The target is RNA pyrophosphohydrolase from Alphaproteobacteria.

Target sequence: MARSGCVETSEPRAGYRPCVGIFLLDQADRVFVGRRADLRQEAWQLPQGGIDPGETPDQAGLREMFEEIGTNKARLLKKSRVWRSYDLPADLAARMWKGRYKGQTQLWIAYRFEGSEADIDLAGTHPEFAAHRWVDPEQLVALTVPFKRGVYGAVLDEFRELWAD

Starting minibinder sequence: MSDDDRLTPEEIEDLVRYIQSYARREIKKLRKRNGSVSDEDLRRAYRAILETFLMILRGMLPNDDFEELKERLFADV

All structures and binding effects described here came from computation rather than measurement.

## Mutant 1: Asp5 to Glu, Glu11 to Leu

In the starting design, the first reference, binder loop residue Asp5 formed a salt bridge with target Arg17 and a backbone hydrogen bond with Trp97. Glu11, in the binder's first helix, lay against target Met96 and hydrogen-bonded to the backbone of Trp97 and Lys98.

The swaps brought a large predicted loss and were dropped. The mutant could not be placed reliably on the target. Leucine's side chain cannot make hydrogen bonds, which may have removed an anchor, but neither swap was tested alone.

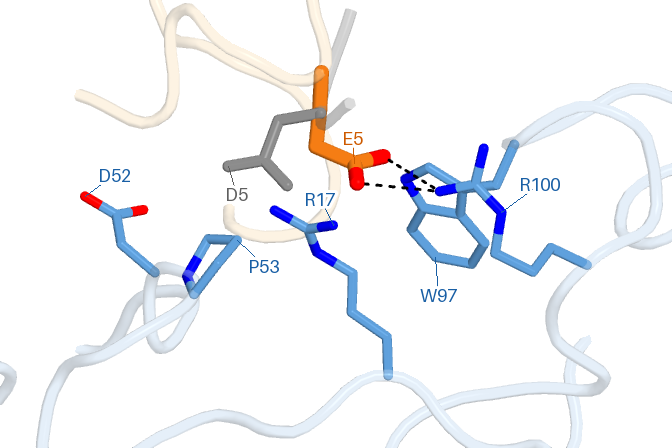
Binder Asp5 to Glu near target Arg17, Asp52 and Trp97, with the old side chain gray, the new one orange and target residues blue. These views use one predicted model apiece and draw its polar contacts as dashes; some don't hold up in repeat predictions, and the text doesn't count them.

## Mutant 2: Met55 to Leu, Phe66 to Trp

Met55, in the binder's second helix, touched a hydrophobic patch of target Leu39, Val145 and Phe147. Phe66, in the third helix, only grazed target Arg36 and Asp38.

This mutant outperformed the reference in silico and replaced it. Leu55 kept contact with target Leu39 and Phe147, while Trp66 settled against Arg36 and Asp38. The larger ring may have closed a gap, though leucine's fit could also have contributed.

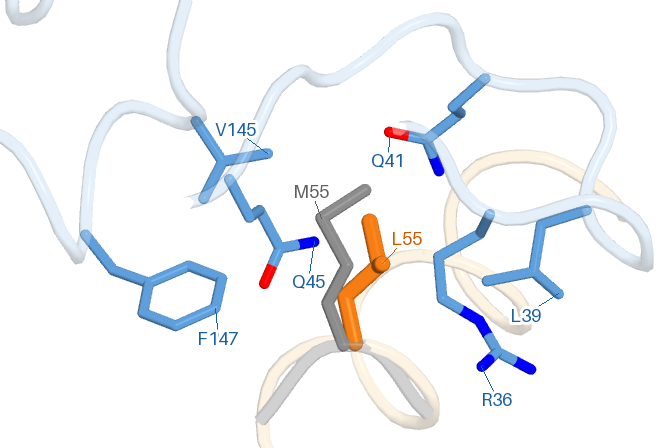
Binder Met55 to Leu beside target Leu39, Val145 and Phe147.

## Mutant 3: Arg58 to Asp, Asn63 to Lys

Binder Arg58, in the loop after the second helix, touched target Glu128 but also the like-charged Arg36. Binder Asn63, in the third helix, touched and hydrogen-bonded to target His126.

The predicted effect was positive, and both swaps were carried forward. Asp58 formed salt bridges with target Arg36 and Lys148, a hydrogen bond with Gln45, and backbone hydrogen bonds with Gln48 and Gln104. Lys63 bonded to the backbone of target His126. Turning repulsion into attraction plausibly outweighed the nearness of acidic target Glu128, although the two swaps were not separated.

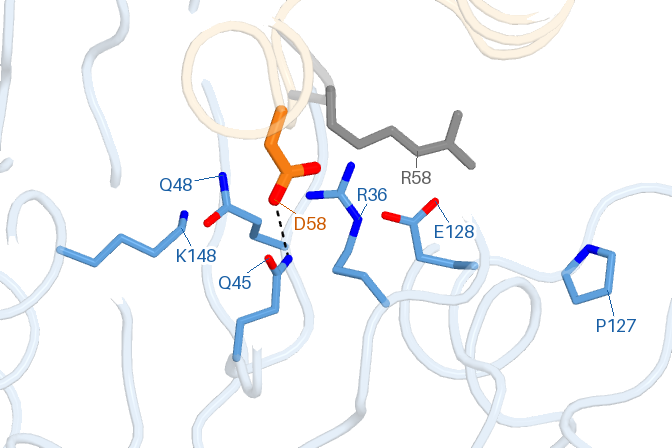
Binder Arg58 to Asp among target Arg36, Gln45, Gln48, Glu128 and Lys148.

## Mutant 4: Leu7 to Arg, Glu51 to Lys

Binder loop residue Leu7 rested on target Met96 and Trp97. Glu51, in the second helix, lay along target Leu39, Arg40 and Gln41, hydrogen-bonding to the last two.

The mutant came out far behind in the prediction and was set aside. Arg7 bonded to the backbone of target Met96 but gave up leucine's packing, and Lys51 made none of glutamate's hydrogen bonds. Lost hydrophobic contact, a positive charge beside target Arg40, or both could explain the result.

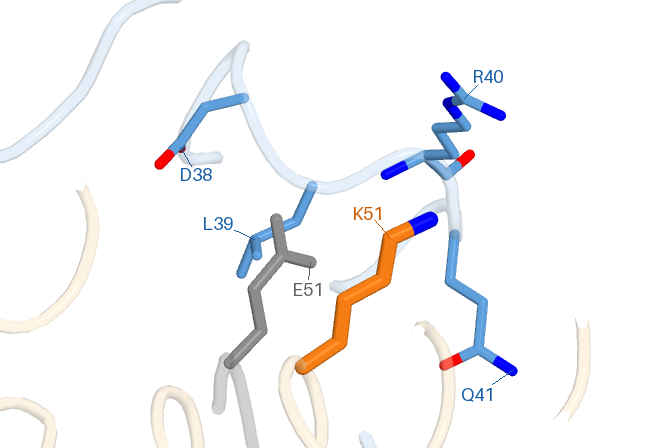
Binder Glu51 to Lys beside target Leu39, Arg40 and Gln41.

## Mutant 5: Ile56 to Met, Glu67 to Ala

Ile56, in the binder's second helix, made only glancing contacts, including with target Pro89 and Phe147. Glu67, in the third helix, touched and hydrogen-bonded to target His126.

Predicted binding was essentially unchanged, so the reference stayed. Met56 reached target Pro89, and Ala67 still touched His126 without the hydrogen bond. Either the changes mattered little or they offset each other.

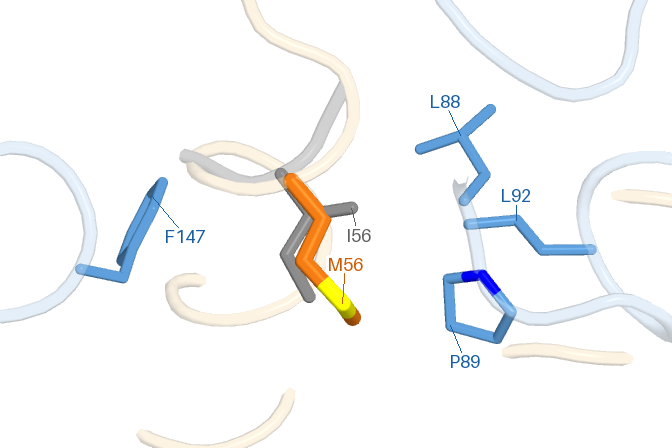
Binder Ile56 to Met near target Leu88, Pro89, Leu92 and Phe147.

## Mutant 6: Thr52 to Asn, Met60 to Leu

Thr52, in the binder's second helix, scarcely reached target Gln41. Binder loop residue Met60 nestled among target Arg17, Leu88, Gly103 and Gln104, with a backbone hydrogen bond to Arg17.

The pair came out about level in the prediction and was not kept. Asn52 remained peripheral, and Leu60 preserved methionine's contacts except with target Gly103. This pocket appeared to accept either hydrophobic side chain.

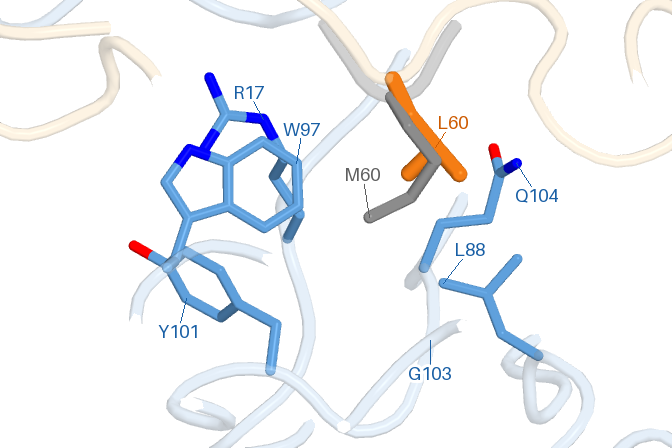
Binder Met60 to Leu among target Arg17, Leu88, Gly103 and Gln104.

## Mutant 7: Asp5 to Glu, Glu51 to Ala

Binder Asp5 still paired with target Arg17, and binder Glu51 hydrogen-bonded to target Arg40 and Gln41.

The predicted effect was neutral, leaving the reference in place. Glu5 retained the salt bridge, while Ala51 touched only target Leu39. The hydrogen bonds of Glu51 therefore looked dispensable. Tolerance of Glu5 here also suggested that Glu11 to Leu had been the trouble in mutant 1, though the backgrounds differed.

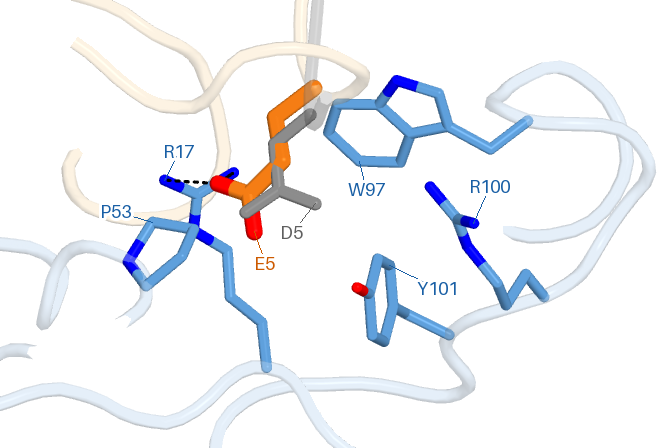
Binder Asp5 to Glu near target Arg17, Trp97 and Tyr101.

## Mutant 8: Asp14 to Tyr, Tyr18 to Asp

Both positions lay in the binder's first helix. Asp14 formed a salt bridge with target Arg95, and Tyr18 covered target Asp91, Leu92 and Arg95.

This exchange was predicted to weaken binding greatly and was discarded. Tyr14 touched and hydrogen-bonded to target Arg95, and Asp18 took over the salt bridge, but neither reached target Asp91 or Leu92. A charge pair apparently could not replace a ring lying across that target helix.

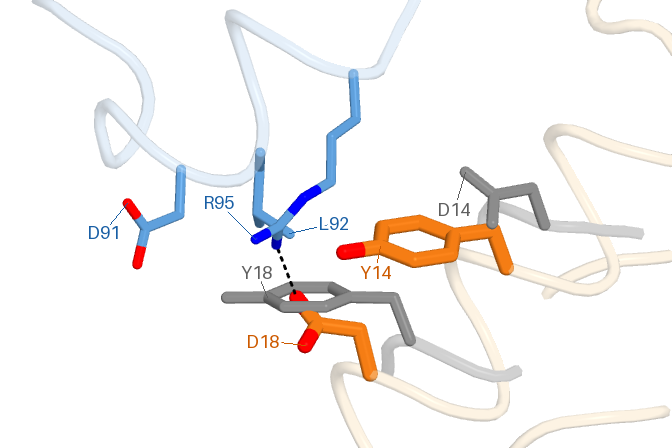
Binder Asp14 to Tyr and Tyr18 to Asp facing target Asp91, Leu92 and Arg95.

## Mutant 9: Asp5 to Tyr, Met60 to Leu

These binder loop residues both met target Arg17, Asp5 through its salt bridge and Met60 from the pocket by target Leu88 and Gln104.

The result was a predicted gain, and this mutant became the reference. Tyr5 traded the salt bridge for packing against target Arg17, Pro18 and Tyr101, keeping the backbone hydrogen bond with Trp97. Leu60 touched target Leu88, Trp97 and Gln104. Since Leu60 had been part of a neutral pair in mutant 6, the ring's broad contact was a plausible explanation, but the swaps may have worked together.

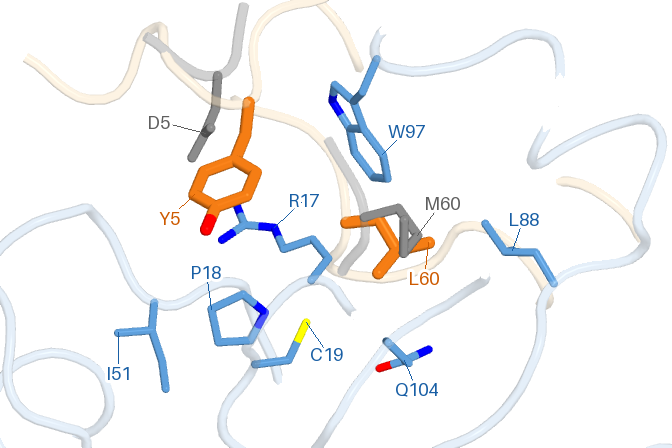
Binder Asp5 to Tyr and Met60 to Leu with target Arg17, Pro18, Leu88 and Trp97.

## Mutant 10: Tyr5 to Arg, Leu54 to Phe

Binder Tyr5 lay against target Arg17, Pro18 and Tyr101. Leu54, in the second helix, touched target Asp38 and Leu39.

The mutant underperformed in silico, and the reference held. Arg5 gained a salt bridge with target Asp52 but sat near the positive charges of target Arg17 and Arg63. Phe54 made only faint contact. Repulsion at one site and poorer packing at the other may both have counted.

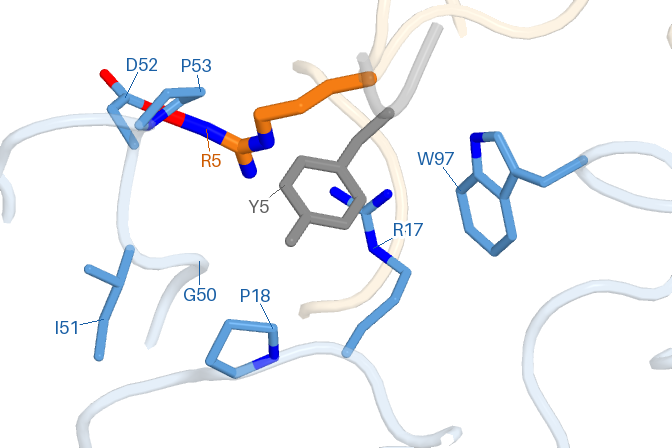
Binder Tyr5 to Arg near target Arg17, Pro18, Asp52 and Pro53.

## Mutant 11: Asp4 to Glu, Asp14 to Gly

Binder loop residue Asp4 touched target Pro53, and binder Asp14 paired with target Arg95.

Neither a gain nor a loss was predicted, and the swaps were left behind. The longer Glu4 added a hydrogen bond to target Tyr101, while Gly14 lost the salt bridge. That bridge seemed nonessential, although new contacts may have compensated for it.

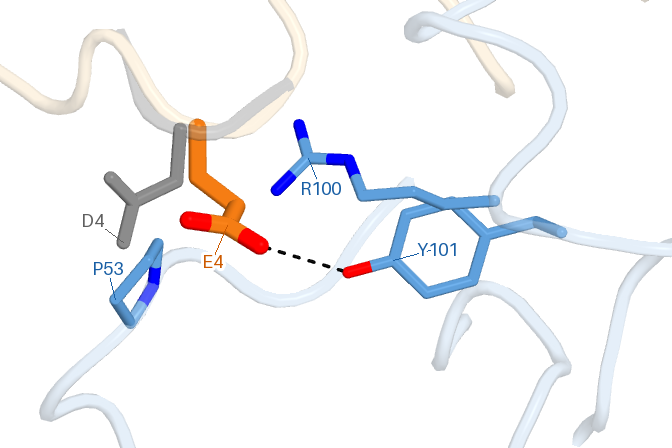
Binder Asp4 to Glu near target Pro53, Arg100 and Tyr101.

## Mutant 12: Met1 to Ser, Tyr18 to Phe

Met1, at the binder's tip, brushed target Pro53. Binder Tyr18 covered target Asp91, Leu92 and Arg95 and hydrogen-bonded to Asp91.

In silico, the mutant roughly matched the reference, which was retained. Ser1 stayed marginal, and Phe18 kept the packing without the hydrogen bond. The ring seemed to matter more than its hydroxyl.

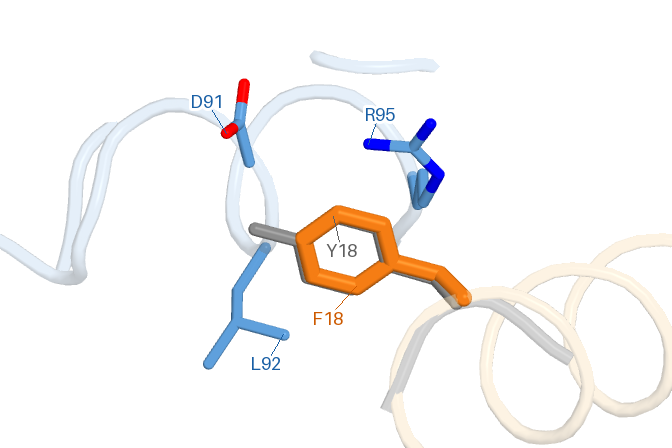
Binder Tyr18 to Phe against target Asp91, Leu92 and Arg95.

## Mutant 13: Leu15 to Val, Ile56 to Met

Leu15, in the binder's first helix, touched target Arg95 and Met96. In this reference, binder Ile56 rested against target Pro89 and Phe147.

Predicted binding hardly moved, and neither swap was adopted. Val15 kept leucine's partners and also touched target Leu92, while Met56 kept isoleucine's. Both sites appeared to tolerate a modest change in hydrophobic shape.

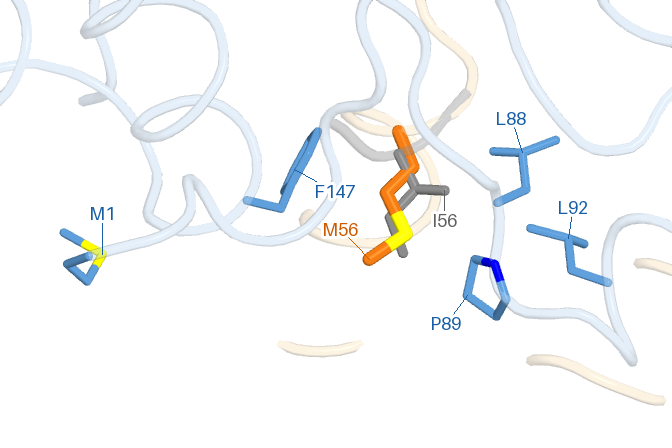
Binder Ile56 to Met beside target Pro89, Leu92 and Phe147.

## Mutant 14: Tyr18 to Phe, Ile56 to Met

Binder Tyr18 lay across the target helix and bonded to its Asp91, while binder Ile56 touched target Pro89 and Phe147.

Together, the swaps had a negative predicted effect and were rejected. Both new residues kept their packing partners, but the bond to target Asp91 disappeared, and binder Leu54 and Leu55 lost some contacts. Each swap had earlier belonged to a neutral pair, and the contacts did not clearly explain why this combination differed.

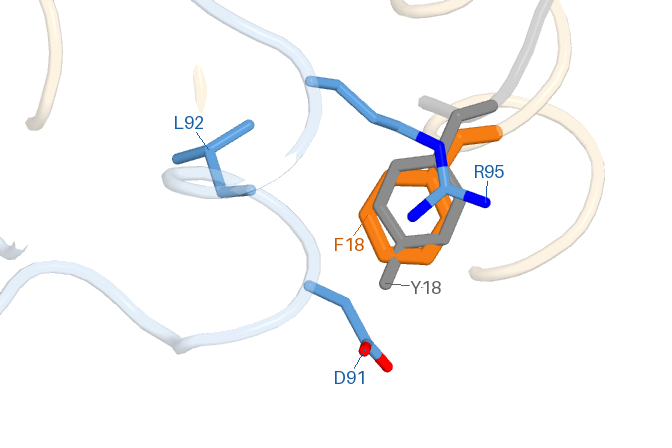
Binder Tyr18 to Phe with target Asp91, Leu92 and Arg95.

## Mutant 15: Tyr18 to Asn, Leu60 to Met

Binder Tyr18 spanned target Asp91, Leu92 and Arg95. Binder Leu60 sat among target Leu88, Trp97 and Gln104, with a backbone hydrogen bond to Arg17.

A large predicted loss followed, so the reference stood. Asn18 touched only target Arg95, and Met60 filled the pocket but lacked the backbone bond. Methionine had served in earlier references, so the missing ring was the likelier cause, consistent with mutant 8.

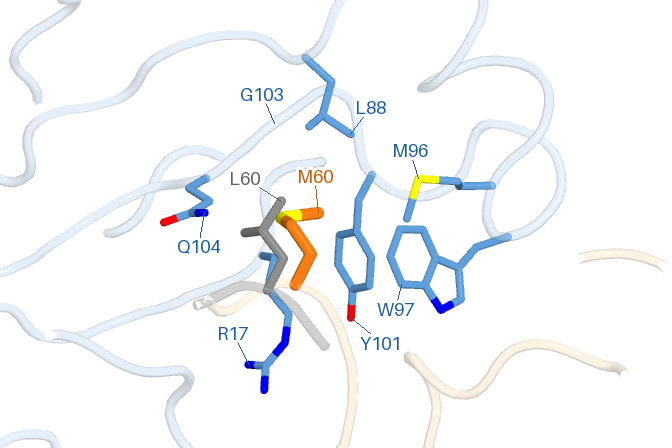
Binder Leu60 to Met among target Arg17, Leu88, Trp97 and Gln104.

## Mutant 16: Glu13 to Ala, Tyr18 to Phe

Glu13, in the binder's first helix, had no consistent target contact, whereas Tyr18 touched target Asp91, Leu92 and Arg95.

The mutant ran about even with the reference in the prediction and was not kept. Ala13 stayed out of the interface, and Phe18 again preserved the packing, supporting the inference that the hydroxyl contributed little.

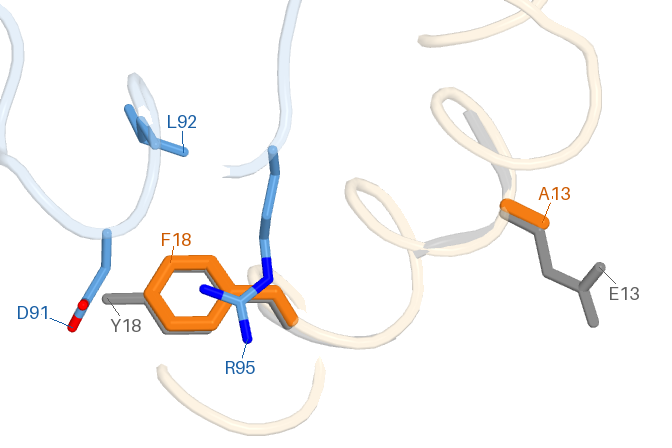
Binder Glu13 to Ala and Tyr18 to Phe, shown with target Asp91, Leu92 and Arg95.

## The final design and what the target wants

The best design was mutant 9, which came out far ahead of the start in the prediction and had a confidently modelled interface. It carried Asp5 to Tyr, Met55 to Leu, Arg58 to Asp, Met60 to Leu, Asn63 to Lys and Phe66 to Trp.

Final sequence: MSDDYRLTPEEIEDLVRYIQSYARREIKKLRKRNGSVSDEDLRRAYRAILETFLLILDGLLPKDDWEELKERLFADV

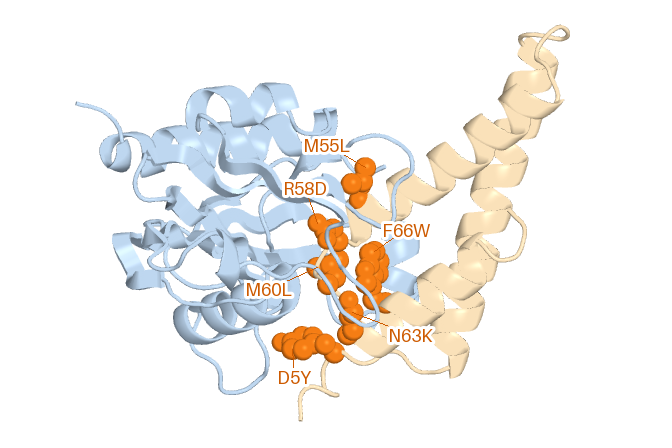
The final complex, with the target pale blue, the binder pale orange and side chains that differ from the start as orange spheres.

Because swaps came in pairs, preferences at single positions remained inferences. The predictions favored an aromatic ring at binder position 18, lying across target Asp91, Leu92 and Arg95, and another at position 5, against target Arg17 and Tyr101. They also favored keeping binder Leu7 against target Met96 and Trp97, with binder Glu11 bonding to the neighboring target backbone.

Farther along the binder, the favored designs had an acid at position 58, between target Arg36 and Lys148, and leucines at 54, 55 and 60 for hydrophobic packing. Bulky Trp66 lay against target Arg36 and Asp38, and Lys63 against target His126. Binder positions 1, 4, 13, 14, 15, 52 and 67 tolerated the swaps tried.

The predictions disfavored designs with a small polar residue at binder position 18, leucine at 11, phenylalanine at 54, or a positive charge at 5, 7 or 51. On this arginine-rich target surface, they favored preserving hydrophobic packing and keeping positive side chains from crowding target Arg17, Arg36 and Arg40.